Scientist: The target is a GFA family protein from Alphaproteobacteria: MSAREPSCGCGRIRPHCSGAPVRISVCHRLECRKRAGSAFGAQARFLKANVETWGEPSAFARRGDEGSIATFRFCANCGSTVWRKADSDEERIAVAIGAFANPAFPQPRFSVYEARKRARVAFDERPPVEHER

The starting nanobody is: QVQLQESGGGLVQAGGSLRLSCAASAALSSFDSVGWYRQAPGKERAAAAAANSRGNTYAADSVKGRFTISRDNAKNTVYLQMNSLKPEDTAVYYCAAFELFSSGGNYWGQGTQVTVSS

This is the structural model for those sequences.
């Protein structure tokens, strides 16, 4: 199985991700856009057992609308968020797609919270993307 | 609050060996990563060796084959066996334990000096 080493912008935070991501998605929630500084958030979920990390990440915890806690791990030196862990998802870690910095990284198959999506954002539908409001 | 206490540092001649110990105030299984980080004069702190809760280990290229991390879960203690020491290994060595996949924290020891003379 392939292994990947995404990183923060300066390289100090370097997870090792083995195996394929179990889900790749974009998120149009306003909070995801603010966190990402982008028109949408984009993340790949891996099984927690397949992710190891080295380096000293900082943490920011946020309570969601349903009361669960999500913790974002970021580099205090360069500001990049590298992964997120939700208390409601015991088995998976969401890694920021941009941390891979790889144009061949697999494309998203899910686009969620599209009630908030900017109208000019569109995706390649080959293969089809599952759209969720 | 988790506390980590290092011991075993000191002065050693090149080619020699040292064993560092780190006693944790919590069960080692409560951490996603335990390990040793070092900071040489004028350099940034960097990982030397680490282990996850499943026993998989990492060692920096500069220490592969010479440094071995191990743990004793009954004593809540992490060890670093350092063999074939070189003057370049001179640094303050810190024990670290991280709760990386939860809202938990990063915990550090106070550091122990290792000095390798030629």
């Amino acid at each position: 199985m392939s292994a990947r080493e995404p990183s923060c912008g300066c390289g100090r935070i370097r997870p090792h991700c083995s195996g394929a991501p179990v889900r790749i998605s974009v998120c149009h929630r306003l909070e995801c856009r603010k966190r990402a500084g982008s028109a949408f958030g984009a993340q790949a979920r891996f099984l927690k057992a397949n992710v190891e990390t080295w380096g000293e990440p900082s943490a920011f915890a946020r309570r969601g609308d349903e009361g669960s806690i999500a913790t974002f791990r970021f580099c205090a030196n360069c500001g990049s968020t590298v992964w997120r862990k939700a208390d409601s998802d015991e088995e998976r870690i969401a890694v920021a797609i941009g941390a891979f910095a790889n144009p061949a990284f697999p494309q998203p198959r899910f686009s969620v919270y599209e009630a908030r999506k900017r109208a000019r954002v569109a995706f390649d539908e080959r293969p089809p993307v599952e759209h969720e409001r | 609050q988790v506390q980590l206490q290092e011991s075993g540092g000191g002065l050693v001649q090149a080619g020699g060996s040292l064993r560092l110990s780190c006693a944790a105030s919590a069960a080692l299984s409560s951490f996603d990563s335990v390990g040793w980080y070092r900071q040489a004069p004028g350099k940034e702190r960097a990982a030397a060796a680490a282990a996850n809760s499943r026993g998989n280990t990492y060692a920096a290229d500069s220490v592969k084959g010479r440094f071995t991390i191990s743990r004793d879960n009954a004593k809540n203690t992490v060890y670093l066996q350092m063999n074939s020491l070189k003057p370049e290994d001179t640094a303050v060595y810190y024990c670290a334990a991280f709760e990386l996949f939860s809202s938990g924290g990063n915990y550090w020891g106070q550091g122990t000096q290792v000095t390798v003379s030629s």

All structures and binding outcomes here are predictions from modeling, not measurements.

What does L100→F + F101→R do in the binder's CDR3? L100 rests against target T53 and P57, with backbone hydrogen bonds to R73 and W83. Binder F101 sits among target K48, V51, W83, K85 and I93.

Colleague: The pair is expected to reduce affinity, and no reliable bound structure emerges. Arginine probably suits that greasy, lysine-flanked patch poorly, though either substitution could be responsible.

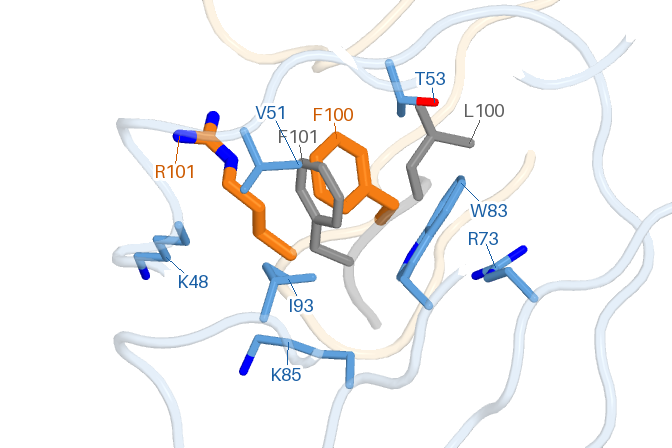
L100→F + F101→R near target K48, V51, W83, K85 and I93, with old side chains gray, new ones orange and target residues blue. In every panel, a dashed line is a polar contact in that particular model; the text follows the consensus of the predictions, so the two can differ.

Scientist: What about F101→V alone, in that same patch?

Colleague: The predicted effect is negative, and the binder's placement is uncertain. Valine is hydrophobic but may be too small to replace the ring.

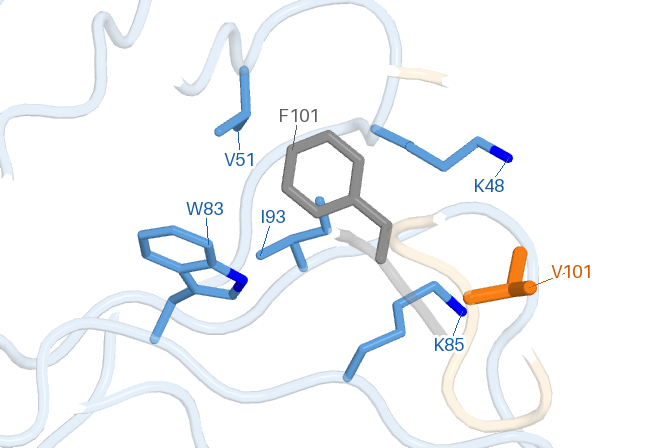
F101→V with target K48, V51, W83, K85 and I93.

Scientist: And Y58→T + S102→I? In CDR2, Y58 lies against target W54, while in CDR3 the S102 backbone hydrogen-bonds to target R73.

Colleague: This variant is expected to reduce affinity. It gives no dependable structure, so lost aromatic packing is only a possible cause, and the two effects can't be separated.

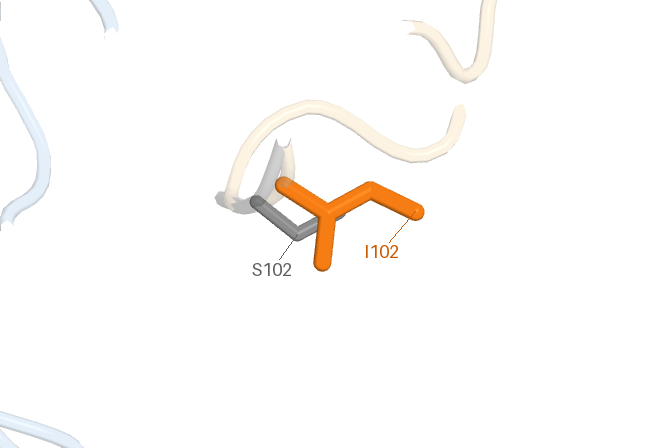
S102→I, with no target residue close enough to be drawn.

Scientist: In CDR2, R54 touches target A49 and hydrogen-bonds to its backbone. How does R54→N fare?

Colleague: It is expected to enhance affinity and becomes the current lead. N54 touches and hydrogen-bonds to target E52. Elsewhere, binder Y58 also bonds to E52, binder Y37 bonds to the target's G55 backbone, and binder A47 meets target W54. The shorter side chain may let this face settle closer.

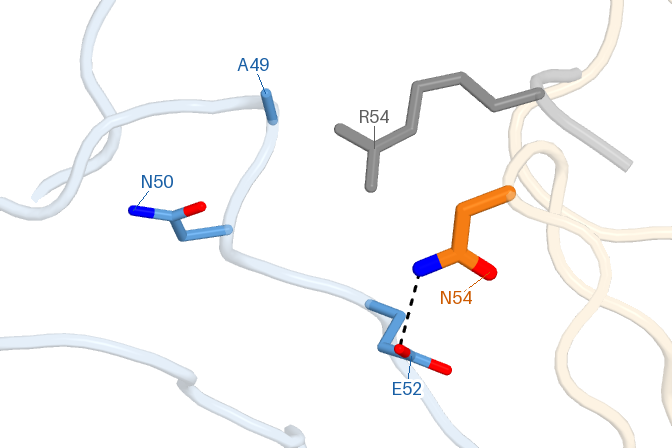
R54→N with target A49, N50 and E52.

Scientist: On that lead, what about N56→Y + G104→R? N56 in CDR2 touches and hydrogen-bonds to target E52, and G104 in CDR3 bonds to target R73 through its backbone.

Colleague: The predicted effect is strongly negative, with no trustworthy bound arrangement. Both substitutions add bulk where small residues make hydrogen bonds, which may disrupt the fit.

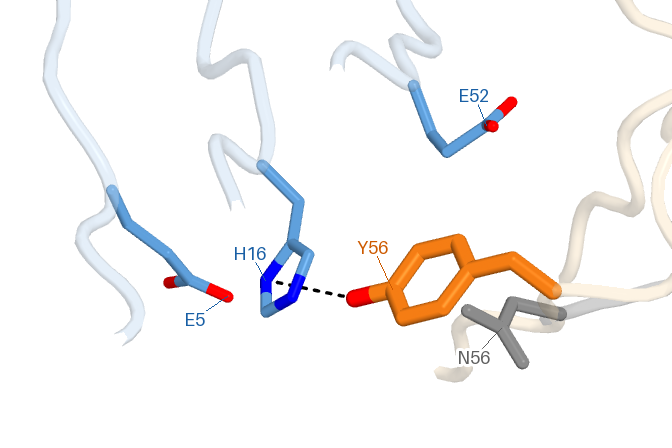
N56→Y with target E5, H16 and E52.

Scientist: And N56→Y by itself, at that contact with target E52?

Colleague: It is expected to reduce affinity, though less than the pair, suggesting that G104→R adds harm. Y56 lies against target H16 and E52 but loses the E52 hydrogen bond. Binder Y58 also switches its bond from target E52 to R14. The added packing apparently doesn't repay those losses.

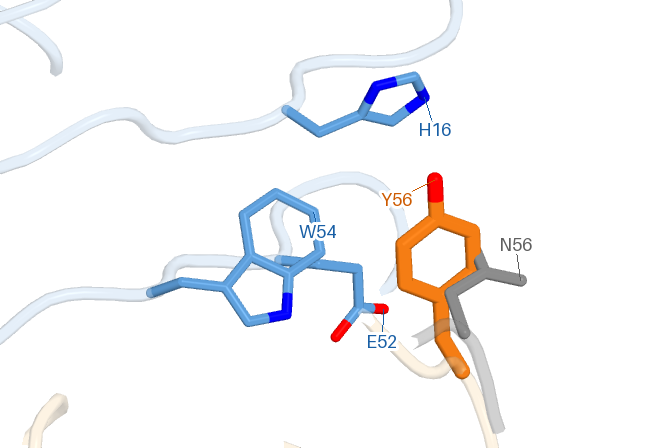
N56→Y with target H16, E52 and W54.

Scientist: Binder N52, in CDR2, also touches and hydrogen-bonds to target E52. What happens with N52→Y?

Colleague: The predicted effect is negative. The ring spreads over target E52, T53 and W54, and binder N54 gains a bond to the target's A49 backbone. However, binder positions 52 and 58 stop hydrogen-bonding to E52, and binder F98 leaves target E56. In this setting, the losses seem to outweigh the gains.

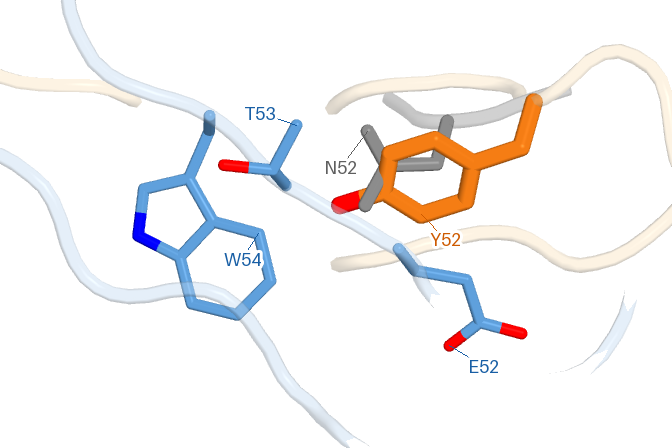
N52→Y with target E52, T53 and W54.

Scientist: What about S102→D, where the CDR3 backbone bonds to target R73?

Colleague: That is expected to reduce affinity sharply, and the binder can't be placed reliably. An acid near arginine sounds attractive, but a backbone bond doesn't mean the side chain faces that partner. The contacts leave the size of the loss unexplained.

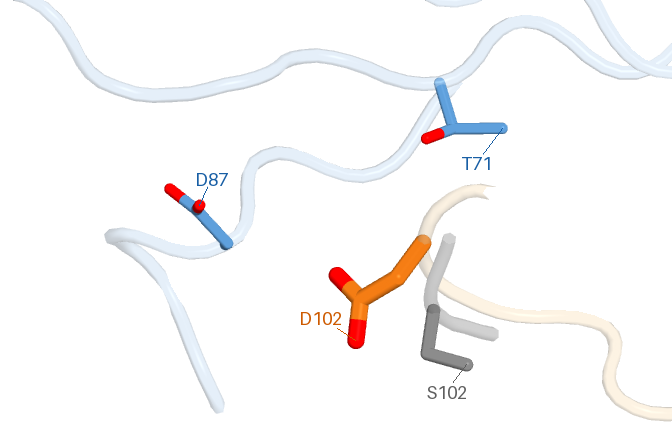
S102→D with target T71 and D87.

Scientist: Consider L100→Q + F101→W. In the current lead, L100 nestles against target T53, P57 and W83, and binder F101 against target K48, V51, T53, W83 and I93.

Colleague: A large negative effect is predicted, without a credible bound structure. Glutamine brings polarity to a hydrophobic contact, and tryptophan may be too bulky. Either could be the cause.

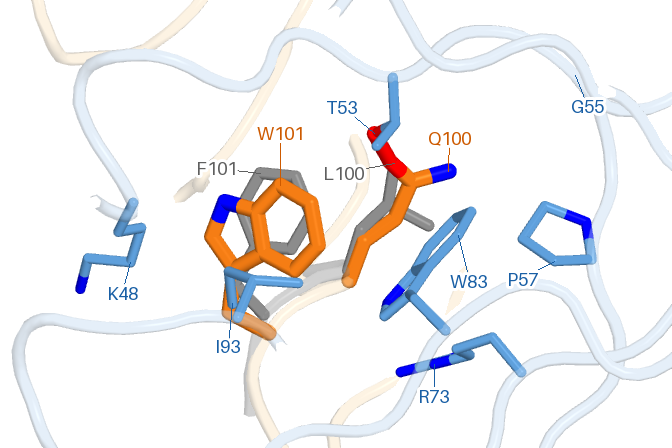
L100→Q + F101→W with target K48, T53, P57, W83 and I93.

Scientist: Suppose L100 stays, and F101→I alone changes the contact around target W83 and I93?

Colleague: It is expected to reduce affinity greatly, again with uncertain placement. Together with valine, this suggests that hydrophobicity isn't enough: the patch seems to need phenylalanine's reach and flat shape.

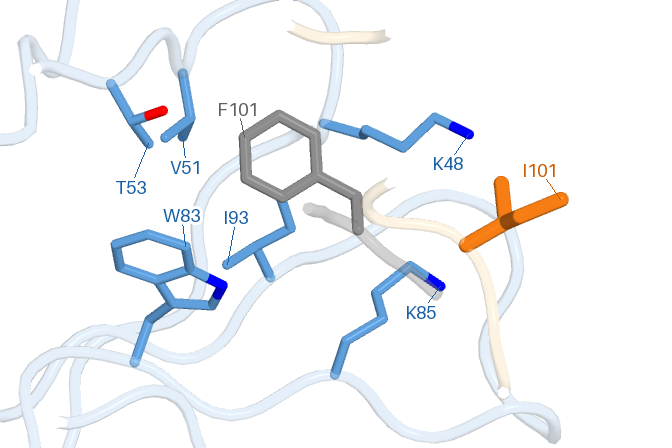
F101→I laid onto the earlier design's pose, with target K48, V51, T53, W83, K85 and I93.

Scientist: How does G104→Q do, at the glycine whose backbone bonds to target R73?

Colleague: Its predicted effect is negative. Q104 makes no lasting target contact, binder A47 leaves target W54, and binder Y58 loses its bond to target E52. A new salt bridge from binder R45 to target E56 doesn't compensate. Glycine may allow a loop shape that glutamine and arginine disfavor.

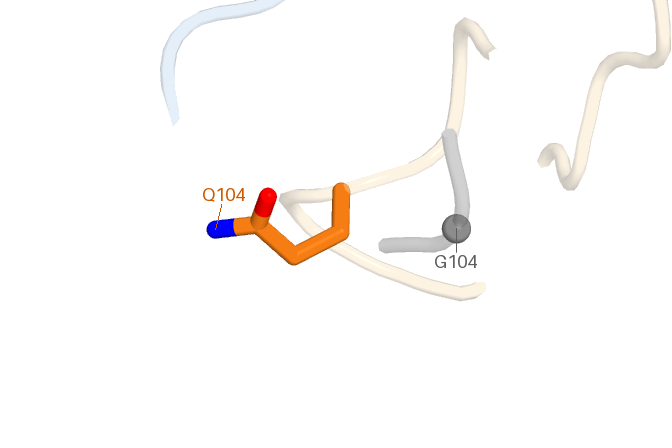
G104→Q, with no target residue near enough to be shown.

Scientist: What about S33→E + N52→Y? S33 in CDR1 has no stable target contact, while binder N52 still touches and hydrogen-bonds to target E52.

Colleague: Together they are expected to enhance affinity, and both join R54→N in the current lead. Y52 lies against target E52 and T53 and hydrogen-bonds to the T53 backbone. Binder E33 only grazes target T53 and G55. Binder N106 gains a bond to target E56, while binder L100 loses contact with T53.

Since N52→Y alone is unfavorable on the same lead, S33→E makes the difference, perhaps by helping seat the tyrosine. Its faint contacts don't explain how, and no variant tests it alone.

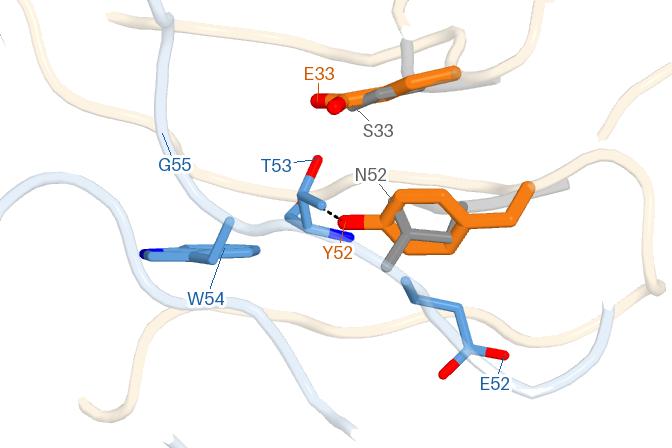
S33→E + N52→Y with target E52, T53, W54 and G55.

Scientist: In CDR2, Y58 now rests against target H16, E52 and W54 and hydrogen-bonds to E52. What does Y58→R do?

Colleague: The predicted effect is strongly positive, making this the current lead. R58 keeps those packing partners, forms a salt bridge with target E5, and bonds to the backbones of target R14 and E52. Binder E33 now bonds to target T53, and binder L100 touches T53 again.

Arginine's long stem and charged tip probably supply packing and polar bonds together. That appears to outweigh the nearby positive charge of target R14, along with the loss of binder Y37's bond to the target's E56 backbone and binder N54's packing against E52.

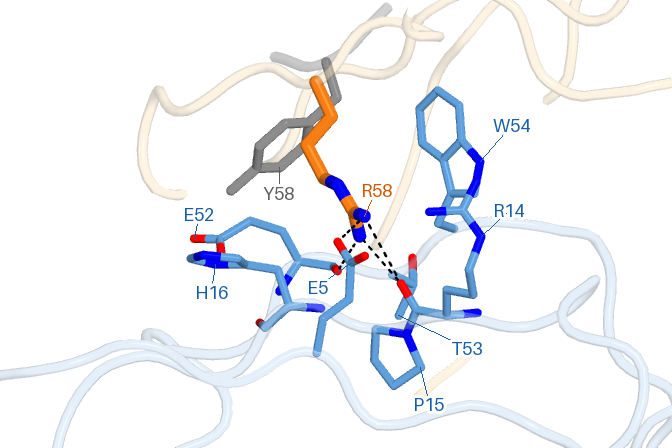
Y58→R with target E5, R14, H16, E52 and W54.

Scientist: Its CDR2 neighbor A59 only brushes target W54. And A59→L?

Colleague: Predicted affinity is essentially unchanged, so the current lead keeps alanine. Leucine also just skims W54, so its extra bulk seems to go unused.

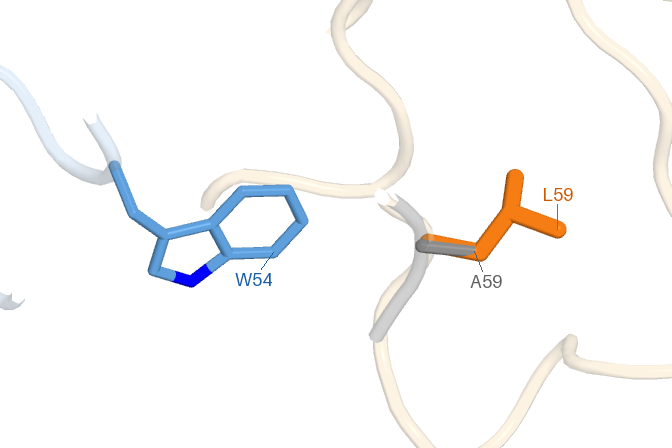
A59→L with target W54.

Scientist: What about F98→E + F101→I in CDR3? F98 leans on target E56, and binder F101 contacts target K48, V51, T53, W83, K85 and I93.

Colleague: This variant is expected to reduce affinity substantially. E98 forms salt bridges with target R73 and K85, as binder D32 does with target K48 and K85. But I101 has no persistent target contact, and binder E99 loses its backbone bond to R73. The new charge pairs apparently can't replace the ring, which fits the result for F101→I alone. The separate effect of F98→E is unknown.

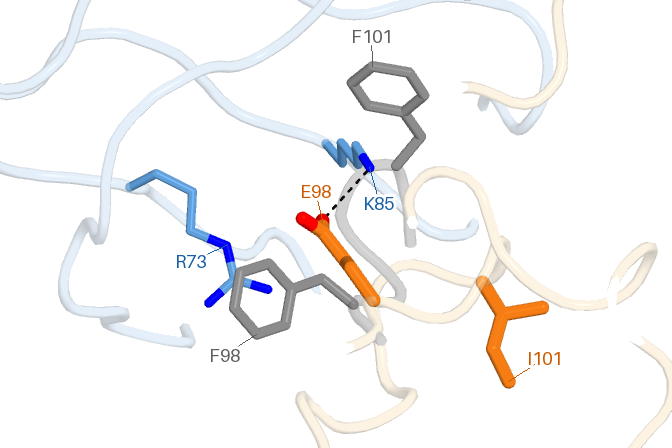
F98→E + F101→I with target R73 and K85, the old binder laid onto the new pose.

Scientist: Which design is best overall?

Colleague: The one carrying S33→E + N52→Y + R54→N + Y58→R. Its interface is confidently modeled, and the combination is expected to enhance affinity greatly over the start. Its sequence is: QVQLQESGGGLVQAGGSLRLSCAASAALSSFDEVGWYRQAPGKERAAAAAAYSNGNTRAADSVKGRFTISRDNAKNTVYLQMNSLKPEDTAVYYCAAFELFSSGGNYWGQGTQVTVSS

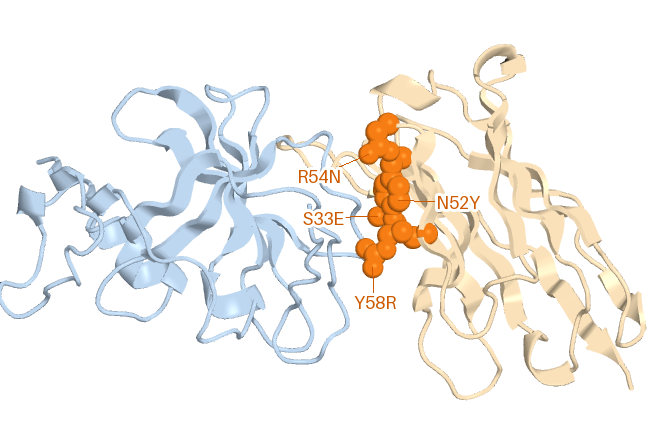
The whole final complex, with the target pale blue, the binder pale orange and side chains that differ from the start as orange spheres.

Scientist: So what does this target want from a binder?

Colleague: The predictions favor a hydrophobic CDR3 anchor, with L100 against target T53, P57 and W83, and the F101 ring in the patch around target V51, W83 and I93. Around it, the backbones of binder E99, S102 and G104 hold target R73, and serine and glycine are best retained.

In CDR2, they favor small hydrogen-bonding asparagines at 54 and 56 facing target E52, and arginine at 58 reaching target E5 and nearby backbone. Tyrosine at binder position 52 is favored when paired with glutamate at 33. The framework completes the modeled interface: A47 and A60 meet target W54, E44 pairs with target R12, and W108 contacts target E56.

The predictions argue against replacing binder F101, putting aspartate at 102, or adding bulk at 56 or 104. They also caution against trusting new salt bridges when the aromatic anchor or the backbone bonds to target R73 are lost.